# Single-residue variants of a minibinder against the RecR Toprim domain

The starting design is a 64-residue minibinder built largely of β-strands, and how it sits on its target cannot be predicted with confidence. The target is the Toprim domain of recombination protein RecR from *Rhizobium meliloti*. All structures and binding effects described here are computed, not measured.

Target sequence: AVIIVVEDVADLWALERAGAMNAAYHVLGGTLSPLDGIGPEDLNIRGLIDRVAKGGVRELIIAVNATVEGQTTAHYITDQLEGMEVRITRLAHGVP

Starting binder sequence: QIVRFPLKHIQSAEILHRQGDYFELDLNYKVDGKSFLYRIRGIVTLEGDEIVAEIADVELLEEN

Each variant is compared with its parent, the best design up to that point.

## 1. Valine in place of Arg18

The binder receives valine in place of Arg18, in its second strand, and predicted binding suffers. The edit trades a long, positive side chain for a short, nonpolar one, but neither design is placed reliably enough for contacts to explain the loss.

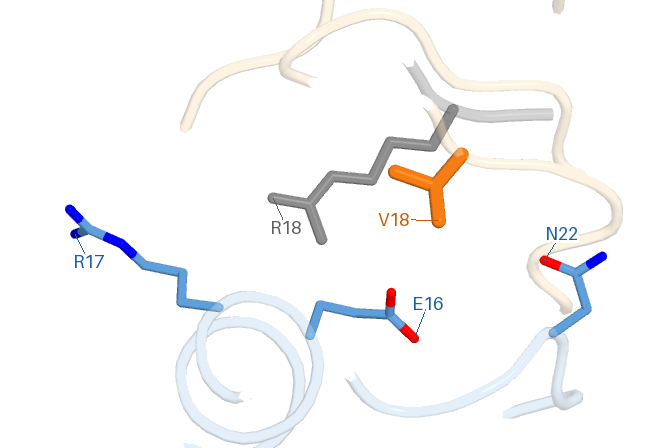
Valine (new, orange) in place of binder Arg18 (old, gray), with target Glu16, Arg17 and Asn22 in blue. Each close-up shows one of several predicted models, with close polar atoms joined by dashes; a bond that most other predictions lack is treated as absent in the text.

## 2. Isoleucine in place of Glu14

With isoleucine in place of Glu14, the binder's computed affinity falls. This second-strand position may prefer an acidic side chain, although its partners are uncertain both before and after the edit.

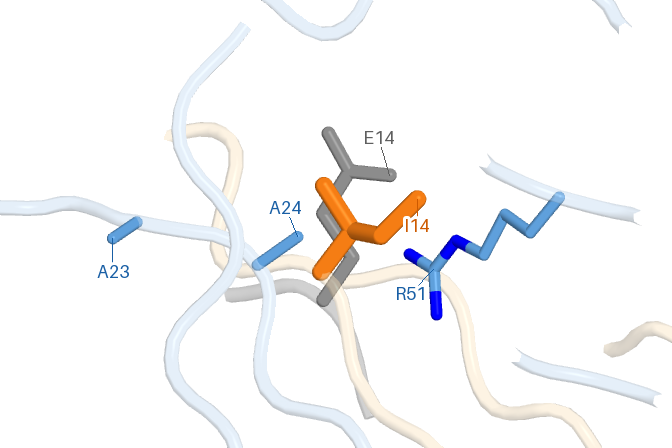
Isoleucine in place of binder Glu14, with target Ala23, Ala24 and Arg51.

## 3. Aspartate in place of Ile15

The binder with aspartate in place of Ile15 is predicted to underperform the parent. A carboxylate here removes hydrophobic surface from the second strand and would be costly to bury, a possible explanation that the unsettled binding mode cannot confirm.

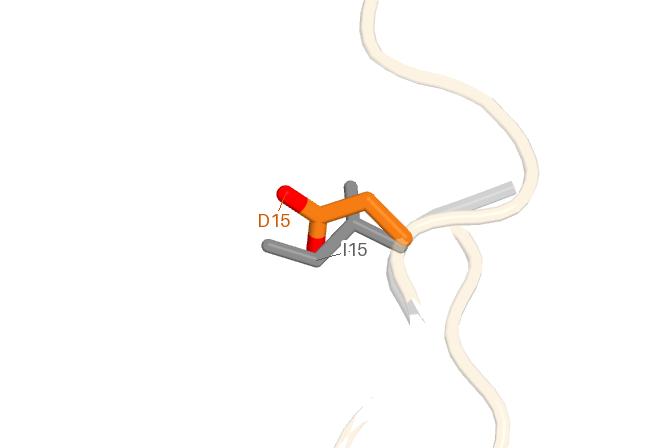
Aspartate in place of binder Ile15, with the parent overlaid on the variant's pose and no target residue near enough to draw.

## 4. Proline in place of Asp21

Given proline in place of Asp21, the model expects diminished binding. Proline removes a charge and restricts the backbone of this binder loop. No dependable interface shows which change matters.

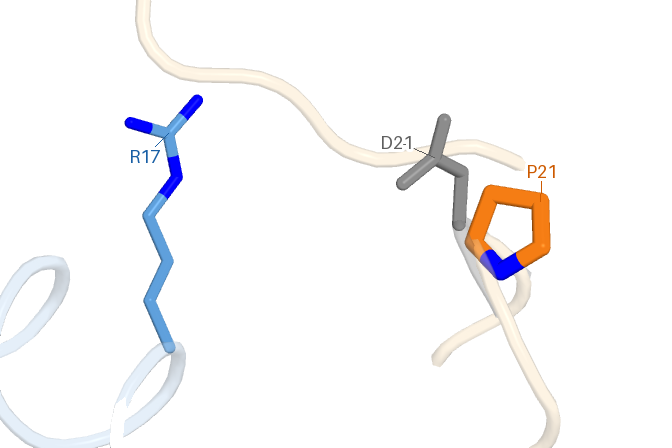
Proline in place of binder Asp21, with target Arg17.

## 5. Tryptophan in place of Gln11

The variant with tryptophan in place of Gln11 is modelled to be about as good a binder as the parent. A large aromatic ring on the second strand leaves the docking uncertain, and the edit is not kept.

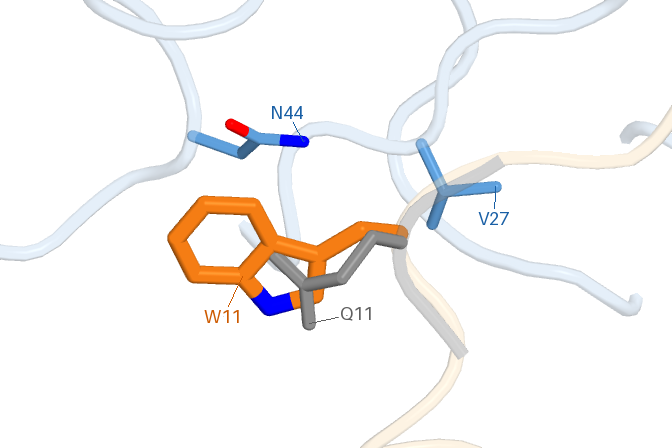
Tryptophan in place of binder Gln11, with target Val27 and Asn44.

## 6. Glutamate in place of Gln11

The binder takes glutamate in place of Gln11, and the predicted result is impaired binding. The two side chains are nearly the same shape, which suggests that the negative charge is unwelcome, though no reliable contacts are available.

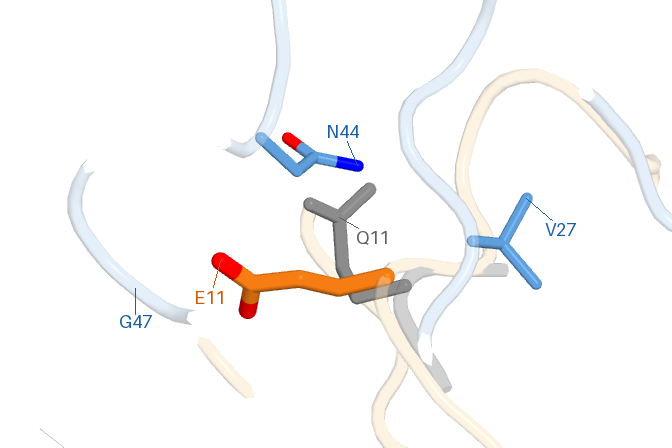
Glutamate in place of binder Gln11, with target Val27, Asn44 and Gly47.

## 7. Histidine in place of Gln11

With histidine in place of Gln11, the binder's predicted affinity holds roughly steady, and glutamine stays. Placement remains doubtful, but the position appears to tolerate changes of shape better than an acid.

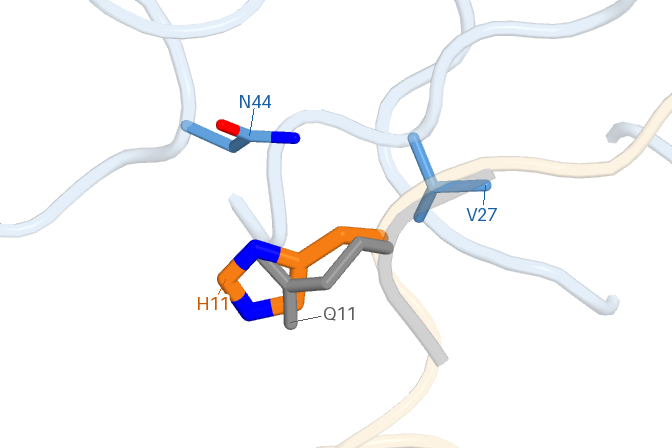
Histidine in place of binder Gln11, with target Val27 and Asn44.

## 8. Glutamate in place of Phe23

The binder with glutamate in place of Phe23 trails the parent in computed binding. An aromatic ring on the third strand gives way to a negative charge. Without a settled orientation, the effects of losing one and gaining the other cannot be separated.

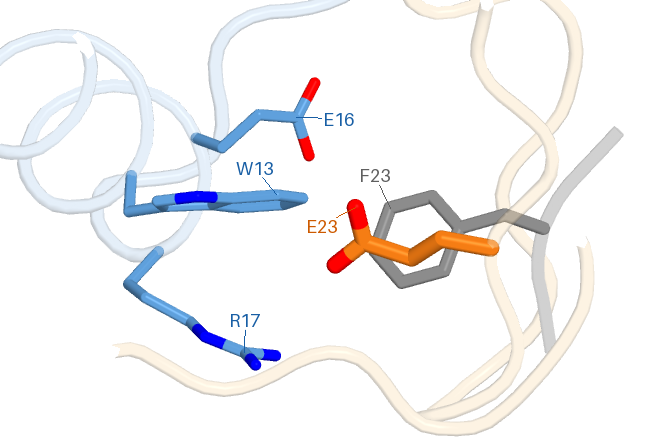
Glutamate in place of binder Phe23, with target Trp13, Glu16 and Arg17.

## 9. Tyrosine in place of Arg18

Given tyrosine in place of binder Arg18, weaker binding is expected. Tyrosine offers bulk and a hydrogen-bonding group, so these alone seem unable to replace arginine. The contacts remain unresolved.

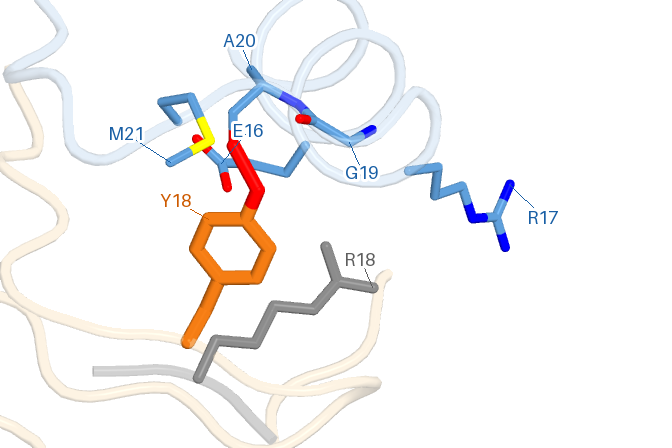
Tyrosine in place of binder Arg18, with target Glu16, Arg17, Gly19, Ala20 and Met21.

## 10. Aspartate in place of Arg18

The variant with aspartate in place of Arg18 is predicted to be a poorer binder than the parent. Like valine and tyrosine, aspartate lacks arginine's long, positively charged side chain. That shared loss may be the cause, although the complex is still ill defined.

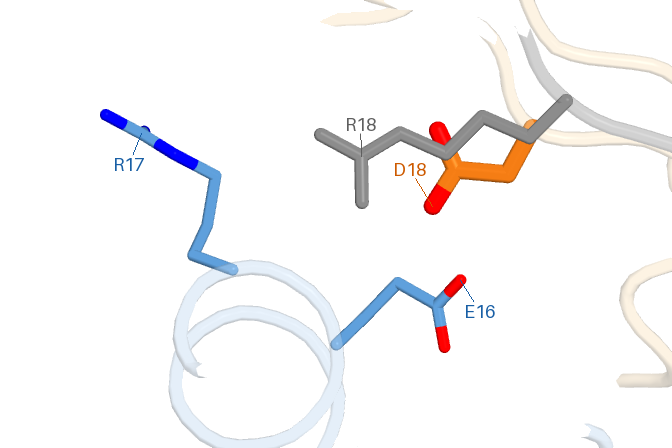
Aspartate in place of binder Arg18, with target Glu16 and Arg17.

## 11. Glutamine in place of Ser12

The binder is given glutamine in place of Ser12, with essentially no net effect on modelled binding. A longer polar side chain on the second strand does not settle the binder's position, and serine is retained.

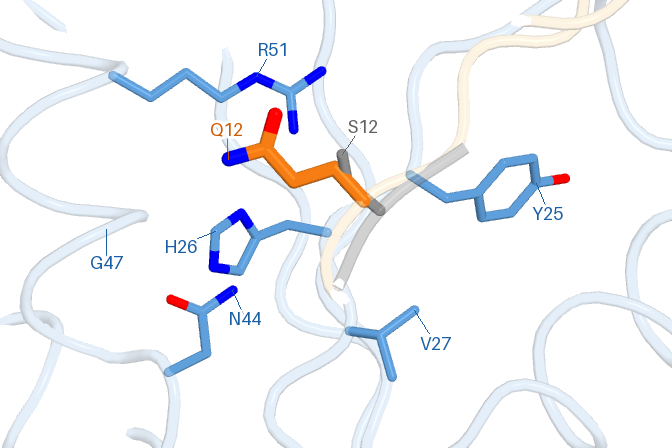
Glutamine in place of binder Ser12, with target Tyr25, His26, Val27, Asn44, Gly47 and Arg51.

## 12. Phenylalanine in place of Leu46

With phenylalanine in place of Leu46, in the binder's fourth strand, expected affinity drops. Both residues are hydrophobic, so the larger, rigid ring may fit less well, but the geometry is too uncertain to identify a clash.

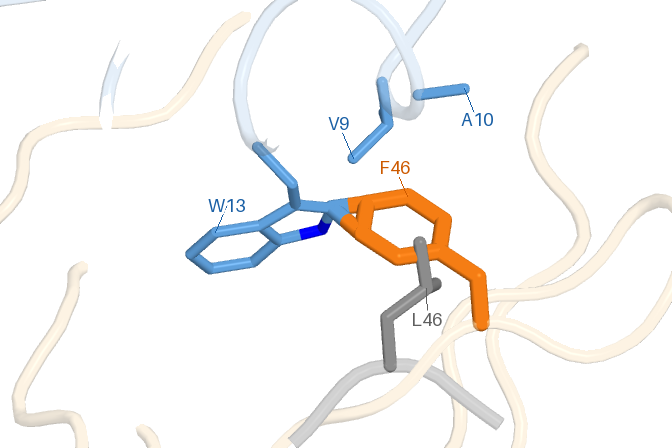
Phenylalanine in place of binder Leu46, with target Val9, Ala10 and Trp13.

## 13. Threonine in place of Ile15

The binder with threonine in place of Ile15 falls short of the parent in predicted binding. Threonine keeps the β-branch but is smaller and more polar. As with aspartate, lost hydrophobic surface is a plausible cause, without firm contacts to support it. The starting design remains the parent.

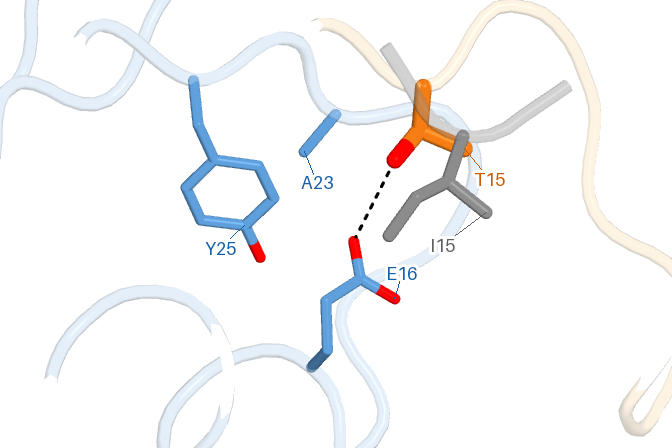
Threonine in place of binder Ile15, with target Glu16, Ala23 and Tyr25.

## 14. Isoleucine in place of Ala13

Given isoleucine in place of binder Ala13, the model expects improved binding, and this variant becomes the parent. The previously uncertain complex now has a defined arrangement: Ile13 rests against target Leu12, and its backbone hydrogen-bonds to that of target Tyr25. Isoleucine favors β-structure and reaches farther than alanine, so it may both support pairing of the second strand with the target's strand and cover a hydrophobic spot on the nearby helix.

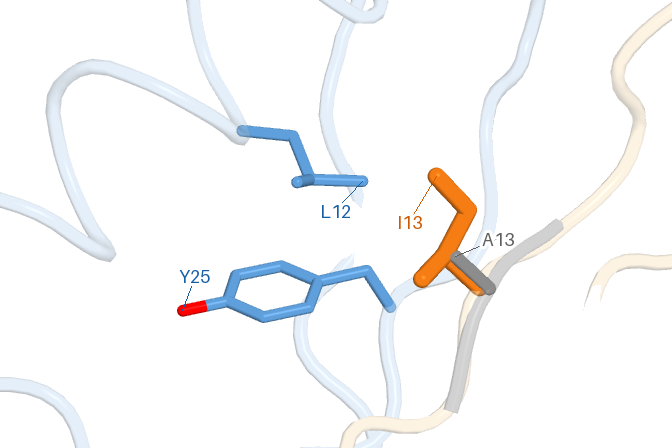
Isoleucine in place of binder Ala13, with target Leu12 and Tyr25.

## 15. Aspartate in place of Glu14

The variant with aspartate in place of Glu14 is computed to be a better binder than the parent, and the edit is carried forward. Both residues touch target Ala24, but aspartate adds a salt bridge to target Arg51. The shorter side chain probably holds the same charge in a more useful place.

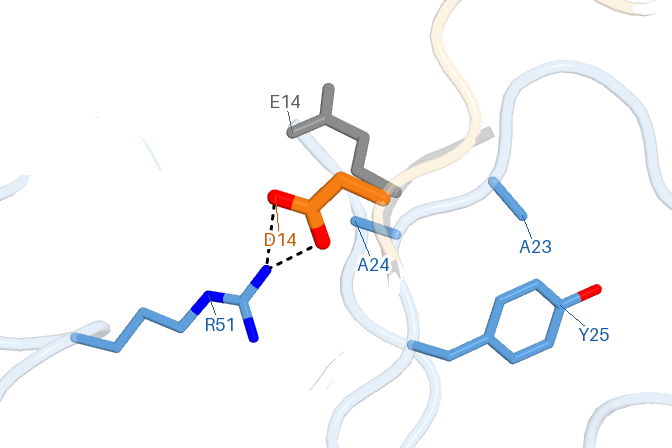
Aspartate in place of binder Glu14, with target Ala23, Ala24, Tyr25 and Arg51.

## 16. Arginine in place of Phe23

The binder receives arginine in place of Phe23. Predicted binding strengthens, and the edit is kept. Phenylalanine lies against target Trp13; arginine preserves that contact and also meets target Glu16, forming a salt bridge. Its side chain can lie along an indole ring while pairing with an acid. Charge complementarity could explain both this gain and the earlier loss with glutamate.

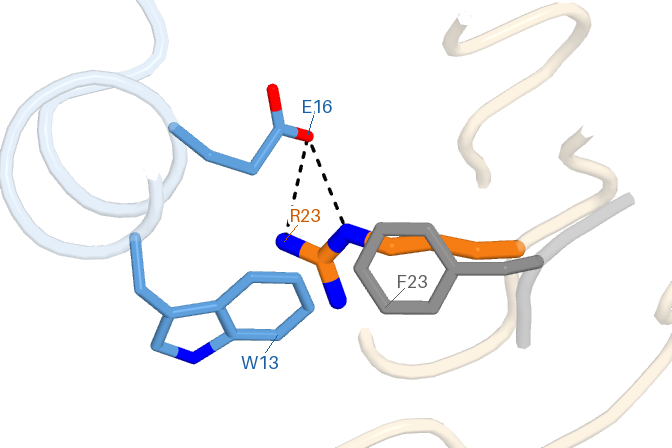
Arginine in place of binder Phe23, with target Trp13 and Glu16.

## 17. Alanine in place of Leu7

With alanine in place of Leu7, the binder's modelled affinity rises, giving a new parent. This loop residue contacts target Val9 before and after, so the contacts do not explain the gain. A methyl group may simply be easier to accommodate against the helix.

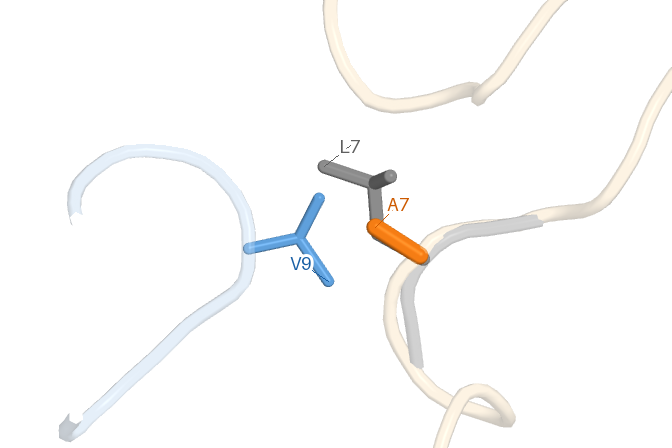
Alanine in place of binder Leu7, with target Val9.

## 18. Tyrosine in place of Ile15

The binder with tyrosine in place of Ile15 is predicted to underperform the parent by a wide margin, so isoleucine stays. Tyrosine retains the packing against target Glu16 and Tyr25 and the backbone hydrogen bond with target Ala23, and also reaches target Leu12. Elsewhere, binder Gln11 gains packing against target Asn44, and binder Arg18 gains a hydrogen bond to the backbone of target Glu16, while binder Arg23 loses its packing against that glutamate. The ring may crowd the interface, though the contacts do not clearly account for so large a loss.

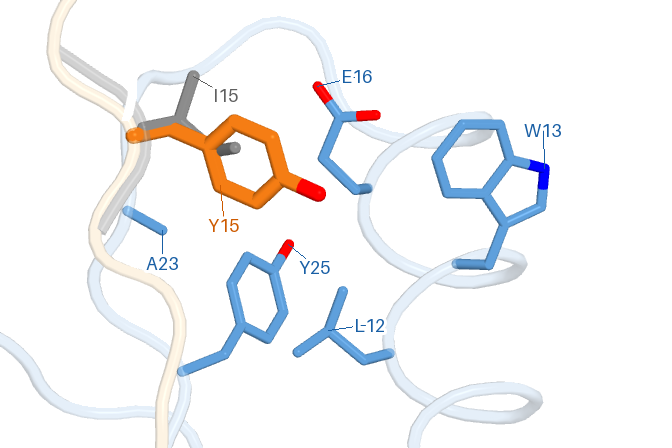
Tyrosine in place of binder Ile15, with target Leu12, Trp13, Glu16, Ala23 and Tyr25.

## Final design and target preferences

The best design combines Ala7, Ile13, Asp14 and Arg23. It has a confidently modelled interface and far better predicted binding than the start.

Final binder sequence: QIVRFPAKHIQSIDILHRQGDYRELDLNYKVDGKSFLYRIRGIVTLEGDEIVAEIADVELLEEN

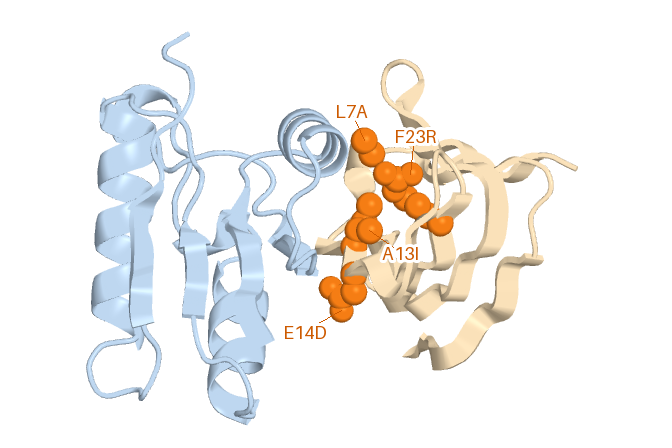
The final complex, with the target pale blue, the binder pale orange and side chains that differ from the start as orange spheres.

The predictions favor a binder strand that pairs with the target's backbone: binder Gln11, Ile13 and Ile15 hydrogen-bond to target Val27, Tyr25 and Ala23, respectively. Isoleucine suits positions 13 and 15, while Gln11 also hydrogen-bonds to target Asn44.

Beside this strand, the target's helix is covered by aliphatic side chains. Binder Ala7 and Ile10 meet target Val9, binder Val44 meets target Trp13, and binder Leu46 and Ile51 touch both. Complementary charges complete the interface, with a short acid at binder position 14 for target Arg51 and arginines at binder positions 18 and 23 for target Glu16.

The predictions weigh most heavily against tyrosine at binder position 15. With less structural support, they also disfavor small polar residues there, acids at 11, 18 or 23, other replacements of Arg18, isoleucine at 14, proline at 21 and phenylalanine at 46. Overall, they favor strand pairing, modestly sized hydrophobic side chains and well-placed charges over added bulk.